# Fitting an antibody to a small heat shock protein

Let's begin with a proline. It sits in a loop between a glutamate and a glycine, beside a run of strands, and our target is the protein that carries it: an hsp20-family small heat shock protein from Thermoproteaceae. The binder was an antibody Fv. Every structure and outcome here was computed, and no affinity was measured.

Here is the target: MSQDLIEEIRRTFDELSKAIQKTVEDVVRTTTSTVRKITVEQGINIKEQGDDAIIEIDMPGLEPGDISLFVSKEGDYVKAEGARGERKYSKKVFLPFKIEPSTVKASYKNGVLTLTAKKSKPQEIQIKVE

And here is the starting antibody: VH: QVQLQESGPGLVAPSQSLSITCTVSGFSLSYANVNWVRQPPGKGLEWLGMIAAIGTTYYNSALKSRLSISKDNSKSQVFLKMNSLHTDDTARYYCARAPIHRLDYWGQGTTVTVSS VL: DIVLTQSPASLSASVGETVTITCRASGNINNYLAWYQQKQGKSPQLLVYYANNLADGVPSRFSGSGSGTQYSLKINSLQPDDFGSYYCQHSQGGLATFGGGTKLEIK

The predicted pose of the binder on its target:
Amino acid sequence: MSQDLIEEIRRTFDELSKAIQKTVEDVVRTTTSTVRKITVEQGINIKEQGDDAIIEIDMPGLEPGDISLFVSKEGDYVKAEGARGERKYSKKVFLPFKIEPSTVKASYKNGVLTLTAKKSKPQEIQIKVE
Amino acid sequence: QVQLQESGPGLVAPSQSLSITCTVSGFSLSYANVNWVRQPPGKGLEWLGMIAAIGTTYYNSALKSRLSISKDNSKSQVFLKMNSLHTDDTARYYCARAPIHRLDYWGQGTTVTVSS
Amino acid sequence: DIVLTQSPASLSASVGETVTITCRASGNINNYLAWYQQKQGKSPQLLVYYANNLADGVPSRFSGSGSGTQYSLKINSLQPDDFGSYYCQHSQGGLATFGGGTKLEIK
């Protein structure tokens, strides 16, 4: 068996592996470019994707019953309070968009409070011309 | 305006089950905690349980085997169920909104009498 | 489980007096204590939370104090409208408990 043929097979595998790796990296980069992430401050992240909003707030060391949530009537900020023993958190998060308060869902896992909501659509008011 | 209103059966026979509905307005159950509290005639307040915004429930340990709290966020309703009623369960039953460490808005309460 | 013991169970006082109601916890509650007023035939109303924060709309003649296991509600310059029952309440971890109550009667 020719060593030239063996070496050619090995080069072909190397090129295929590189092409697969590049394709995976391109798919990951393309997929992640559709998700906008905004870090408001350390421990608070806002993600938006289409009409969806995700707000993540680090609040370790609590039970769900130790957490109070408030959403503004206009949907332009959320406020989270938490307290257990010596731990206290008070976070007011202004959003770069408005959310529909009635769509807010919350979960708490691994010390992270996660809010999901639909972004609100702009309201238009018909003005009567007299 | 934040409002809570209880609706219950009034009179219930012993050994039956109690179902009370708390209807809320001016805030969303998807981000507010709600507590249930009762008060027997001429006696003090007794905490029954709570449902957190995220759906987790907590119960008075003495009553836990007989209590169930649930909610329907889309209907703005919280439900209290208590099984195996005794005459000692005669009380006024309240629901209240519960930011942590406080009950800031209360319903007017509904009286439940357990009698044959 | 935390047990709250209120004292006195009942109290009579005159308009203009200052009264103090106490609430003792069976263990450290880290100032997670609230006070409620209940007038006869009415729902309870929040007066104080976090031991010493006045709730919105509560007159400044009401004040809360304390730490650890001992807490107090003070009513300065008692008014006729202050009669009723007063309850302390502790909550943490989704669980809560009430004190036995104090009935305040105006002479």

Numbering runs sequentially along each chain. I'll label antibody residues heavy-chain or light-chain; unlabelled ones belong to the target. Each mutant was compared with the parent, the best design up to that point.

At the outset, the heavy chain covered that proline, P64, and the neighbouring strands, while the light chain met the turn around G85.

## The G85 and P64 loops

For light-chain N30Y, predicted binding to the target was higher. The asparagine, in CDR-L1, had rested against G85; the tyrosine reached E86 as well. A glycine leaves its backbone exposed, and a flat ring can plausibly cover more of such a turn. Elsewhere, heavy-chain Y58 gained a hydrogen bond to E63, and heavy-chain I100 met E81. This mutant became the parent.

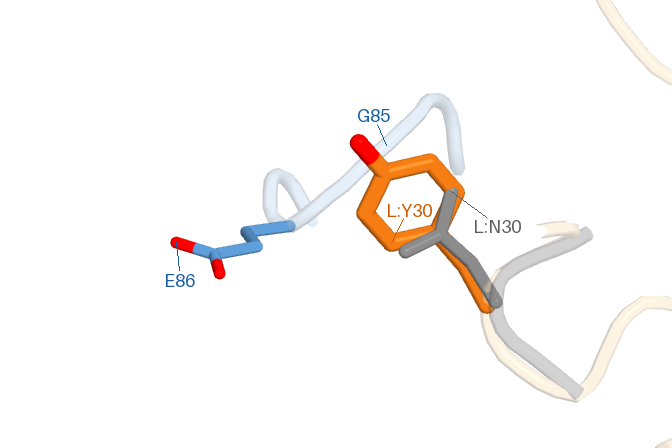
Light-chain N30Y beside target G85 and E86, with the old side chain gray, the new one orange and the target blue. Dashes in these pictures mark polar contacts in a single prediction; the text follows the consensus of the predictions, so the two can differ.

What happened to predicted binding with heavy-chain T56D/light-chain G94E was that it fell sharply. Heavy-chain T56 had lain against P64, and light-chain G94 had just grazed G65 and D66. The mutant could not be placed reliably on the target. Both mutations brought negative charge toward a loop already carrying E63 and D66, so repulsion is a reasonable guess. The parent stayed.

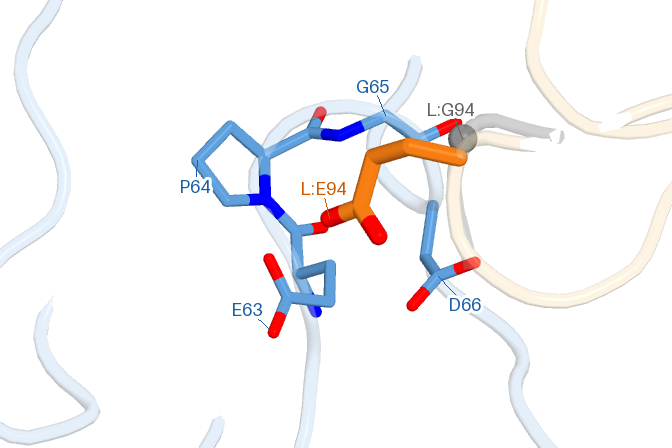
Light-chain G94E, laid onto the parent's pose, with target E63, P64, G65 and D66.

## The hydrophobic patches and central strands

If I had to sum up the prediction for heavy-chain I54V/light-chain Q92E in a word, it'd be better. The smaller valine in CDR-H2 still touched P64, A106 and S107. The glutamate in CDR-L3, like the glutamine, lay against R84 and hydrogen-bonded to the G85 backbone. Heavy-chain Y58 stopped packing against G65. These contacts don't explain the gain; an acid might suit the positive R84, though no salt bridge appeared. Both mutations were kept.

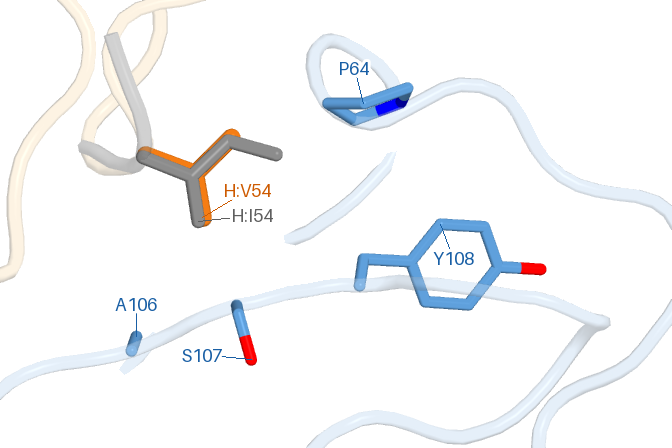
Heavy-chain I54V with target P64, A106, S107 and Y108.

For heavy-chain Y31I/R102Y, modelled binding was higher. Heavy-chain Y31, in CDR-H1, had covered L69, V71 and V104 and hydrogen-bonded to the backbone of target P101. Isoleucine gave up that bond but added F70, and a branched hydrocarbon seems a natural match for this greasy patch. Heavy-chain R102 had already lost its initial salt bridge with E81, and its replacement made no lasting contact either.

Nearby, heavy-chain H101 picked up D66, while heavy-chain I100 lost D66, I67 and its backbone hydrogen bond to S68. I can't divide the credit, and both mutations went forward.

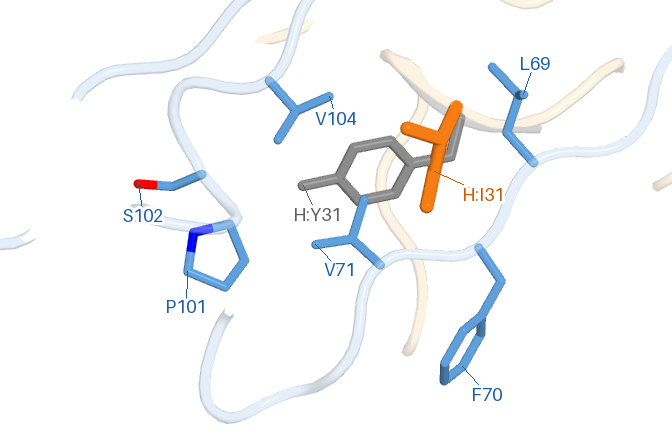
Heavy-chain Y31I with target L69, F70, V71, P101, S102 and V104.

With heavy-chain V54F/light-chain E92Q, predicted binding went down. Phenylalanine kept the valine's partners and added I67, L69, Y108 and L113, while the restored glutamine made the same contacts as the glutamate. But heavy-chain I31 lost V71, heavy-chain Y58 stopped packing on E63, and heavy-chain H101 lost A83. Perhaps the ring gained its contacts by displacing its neighbours, though the lost charge could also have mattered. The parent stood.

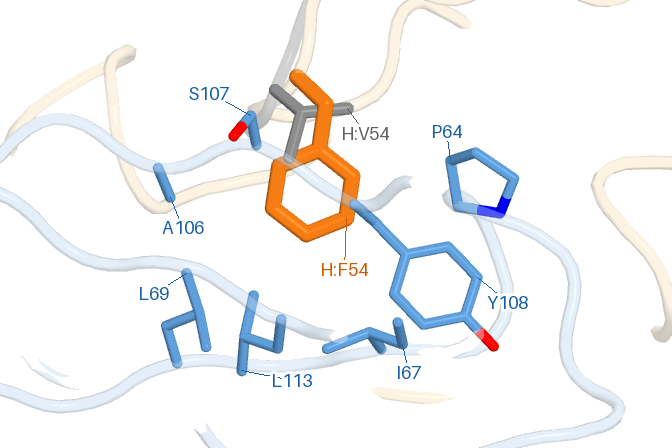
Heavy-chain V54F with target P64, I67, L69, A106, S107, Y108 and L113.

My verdict on the prediction for heavy-chain T56L/I100D would be much worse. The threonine had touched P64, and the isoleucine, in CDR-H3, had lain across S68, E81 and G82. No trustworthy pose emerged for the mutant. Burying an aspartate between D66 and E81 would probably be costly, but the leucine cannot be cleared. Neither was kept.

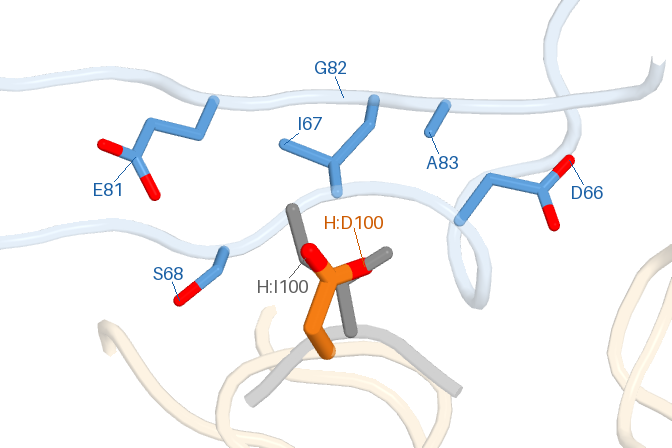
Heavy-chain I100D, laid onto the parent's pose, with target D66, I67, S68, E81, G82 and A83.

For heavy-chain I100L/light-chain I29L, computed binding was higher. Heavy-chain L100 kept S68, E81 and G82 and recovered D66 and I67, although heavy-chain H101 lost A83. Light-chain position 29 had no persistent contact before or after. Leucine branches farther from the backbone than isoleucine, which may have let it settle across these strands, but an indirect light-chain effect remains possible. This pair became the parent.

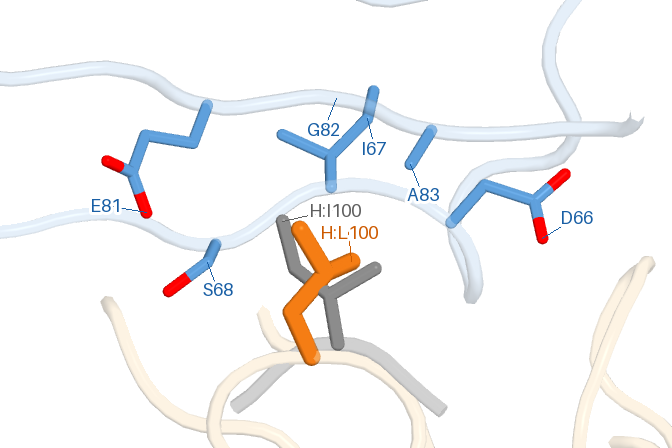
Heavy-chain I100L with target D66, I67, S68, E81, G82 and A83.

What happened to modelled binding with heavy-chain V54W/light-chain E92Q was that it dropped steeply. Tryptophan added I67 and L113 to the valine's contacts, and the glutamine again held R84 and G85. Heavy-chain H101 regained A83, but heavy-chain M50 lost G65, and heavy-chain Y58 lost both its packing on E63 and its hydrogen bond to G65.

Notice that the bigger ring went with the bigger drop. That suggests crowding beside P64, although the parents differed and both aromatic mutants also carried light-chain E92Q. The parent was unchanged.

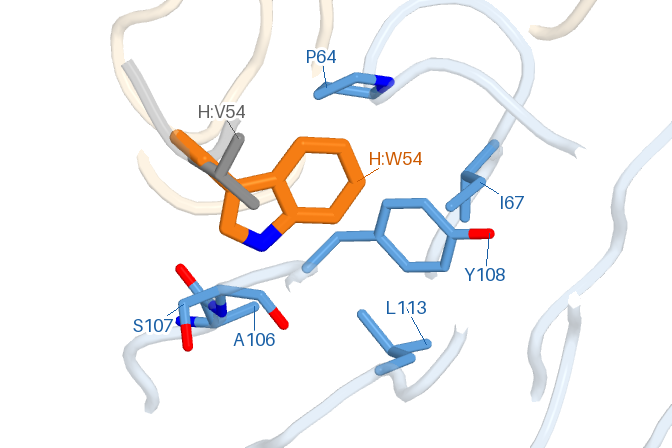
Heavy-chain V54W with target P64, I67, A106, S107, Y108 and L113.

## The edges of the site

In a word, the prediction for heavy-chain S30D/light-chain Y30Q was worse. The serine had hydrogen-bonded to the V104 backbone; aspartate merely rested against V104 and K105. The glutamine kept G85 but lost E86, which the tyrosine had covered. Either loss could explain the result, and the mutant was set aside.

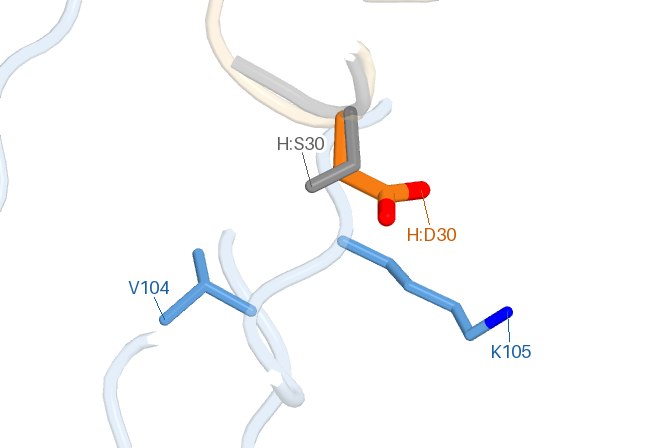
Heavy-chain S30D with target V104 and K105.

For heavy-chain S30D/T56I, predicted binding was lower. This time the aspartate formed a salt bridge with K105, again without the bond to V104. Isoleucine touched P64 just as threonine had. An exposed salt bridge may be poor payment for a backbone hydrogen bond, especially since carboxylate cannot donate one as serine can. Still, the aspartate was never tested alone. We kept the parent.

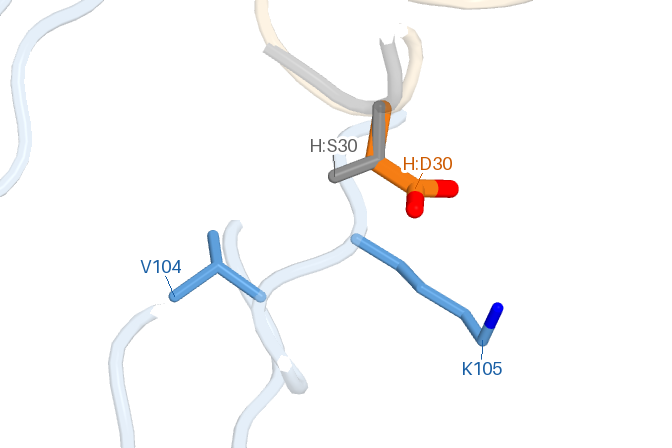
Heavy-chain S30D, in the mutant also carrying heavy-chain T56I, with target V104 and K105.

With heavy-chain Y58V/light-chain Y30R, computed binding went down a long way. Heavy-chain Y58 had packed against E63 and hydrogen-bonded to it and to the G65 backbone; light-chain Y30 had covered G85 and E86. Without them, the model found no convincing pose. Valine has neither the reach nor the hydroxyl for those bonds, and whatever attraction arginine had for E86 apparently fell short. Neither mutation survived.

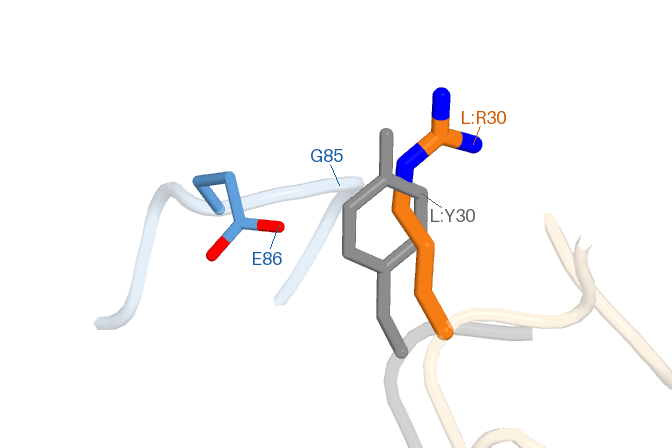
Light-chain Y30R with target G85 and E86.

## The backbone contacts

If I had to sum up heavy-chain I31F/light-chain Y32D, it'd be far worse, as predicted binding goes. Phenylalanine touched L69, V71 and V104, as isoleucine had. Light-chain Y32, however, had covered A83, R84 and G85 and hydrogen-bonded to the G85 backbone, and aspartate held on to none of that. Light-chain E92 lost its own bond to G85, while heavy-chain H101 gained a hydrogen bond to D66 and contact with A83. I suspect the missing tyrosine did most of the damage. The parent remained.

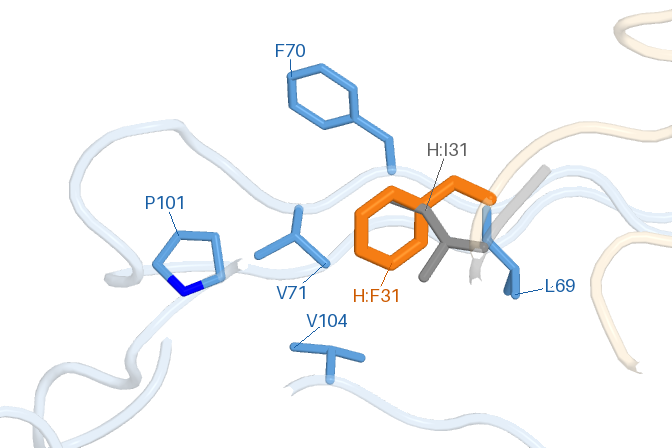
Heavy-chain I31F with target L69, F70, V71, P101 and V104.

For heavy-chain T56P/light-chain G93A, modelled binding was lower. Proline still touched P64, and alanine kept the glycine's backbone bond to D66 while adding E63. Around them, heavy-chain V54 gained Y108, heavy-chain A52 lost P64, and heavy-chain Y58 traded its hold on E63 for packing on G65. A stiffer loop or an intruding methyl group might have caused that shift. Both mutations were dropped.

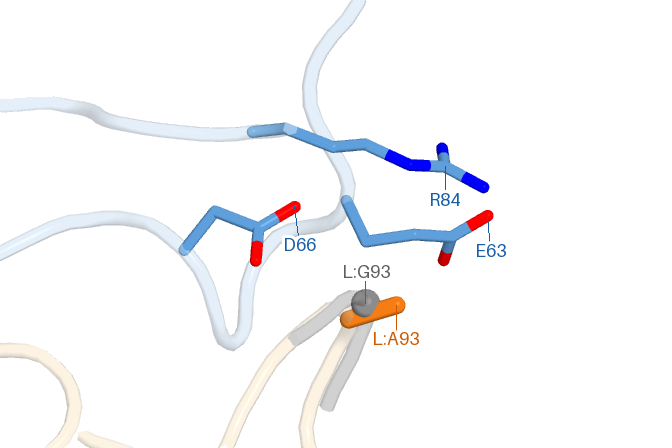
Light-chain G93A with target E63, D66 and R84.

What happened to predicted binding with heavy-chain N33S/light-chain E92D was that it went down. The asparagine had hydrogen-bonded to the I67 backbone, which the shorter serine apparently could not reach. The aspartate kept the glutamate's contacts with R84 and G85 but sat close to the like-charged D66. Heavy-chain Y58 gained packing on G65 and light-chain G94 a backbone bond to D66, seemingly too little to compensate. The parent held.

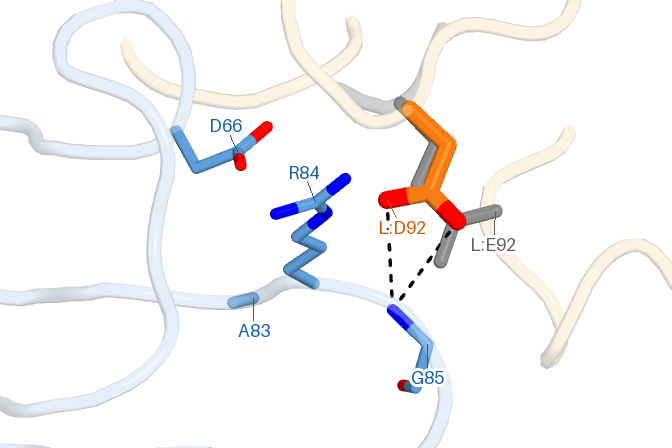
Light-chain E92D, with the parent laid onto the new pose, beside target D66, A83, R84 and G85.

## The whole interface

The best design carried heavy-chain Y31I/I54V/I100L/R102Y and light-chain I29L/N30Y/Q92E. It was predicted to bind far better than the start, with a confidently modelled interface.

Here is its sequence: VH: QVQLQESGPGLVAPSQSLSITCTVSGFSLSIANVNWVRQPPGKGLEWLGMIAAVGTTYYNSALKSRLSISKDNSKSQVFLKMNSLHTDDTARYYCARAPLHYLDYWGQGTTVTVSS VL: DIVLTQSPASLSASVGETVTITCRASGNLYNYLAWYQQKQGKSPQLLVYYANNLADGVPSRFSGSGSGTQYSLKINSLQPDDFGSYYCQHSEGGLATFGGGTKLEIK

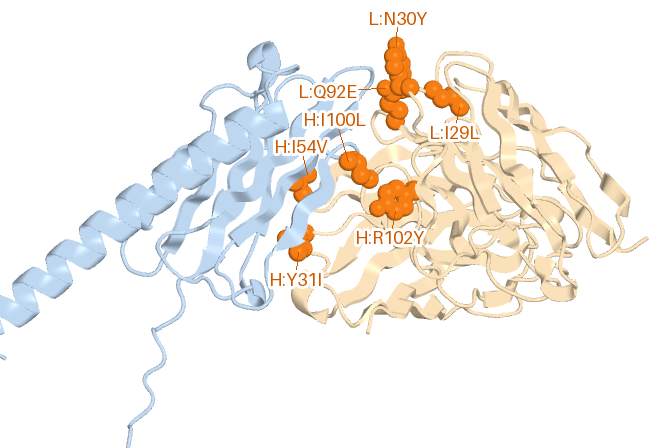
The final complex, with the target pale blue, the antibody pale orange and side chains that differ from the start as orange spheres.

So what does this target want? Remembering that most mutations came in pairs, the predictions favor modest aliphatic side chains on the heavy chain: isoleucine at 31 on L69, V71 and V104, valine at 54 beside P64, and leucine at 100 across the central strands. They favor tyrosines over the loops, at heavy-chain 58 and light-chain 30 and 32, with light-chain E92 against R84.

They also favor preserving the hydrogen bonds from heavy-chain S30 and N33 to the target's backbone, and leaving heavy-chain T56 and light-chain G93 alone. They argue against large rings at heavy-chain 54, new acids close to E63, D66 or E81, and giving up a backbone hydrogen bond for an exposed salt bridge.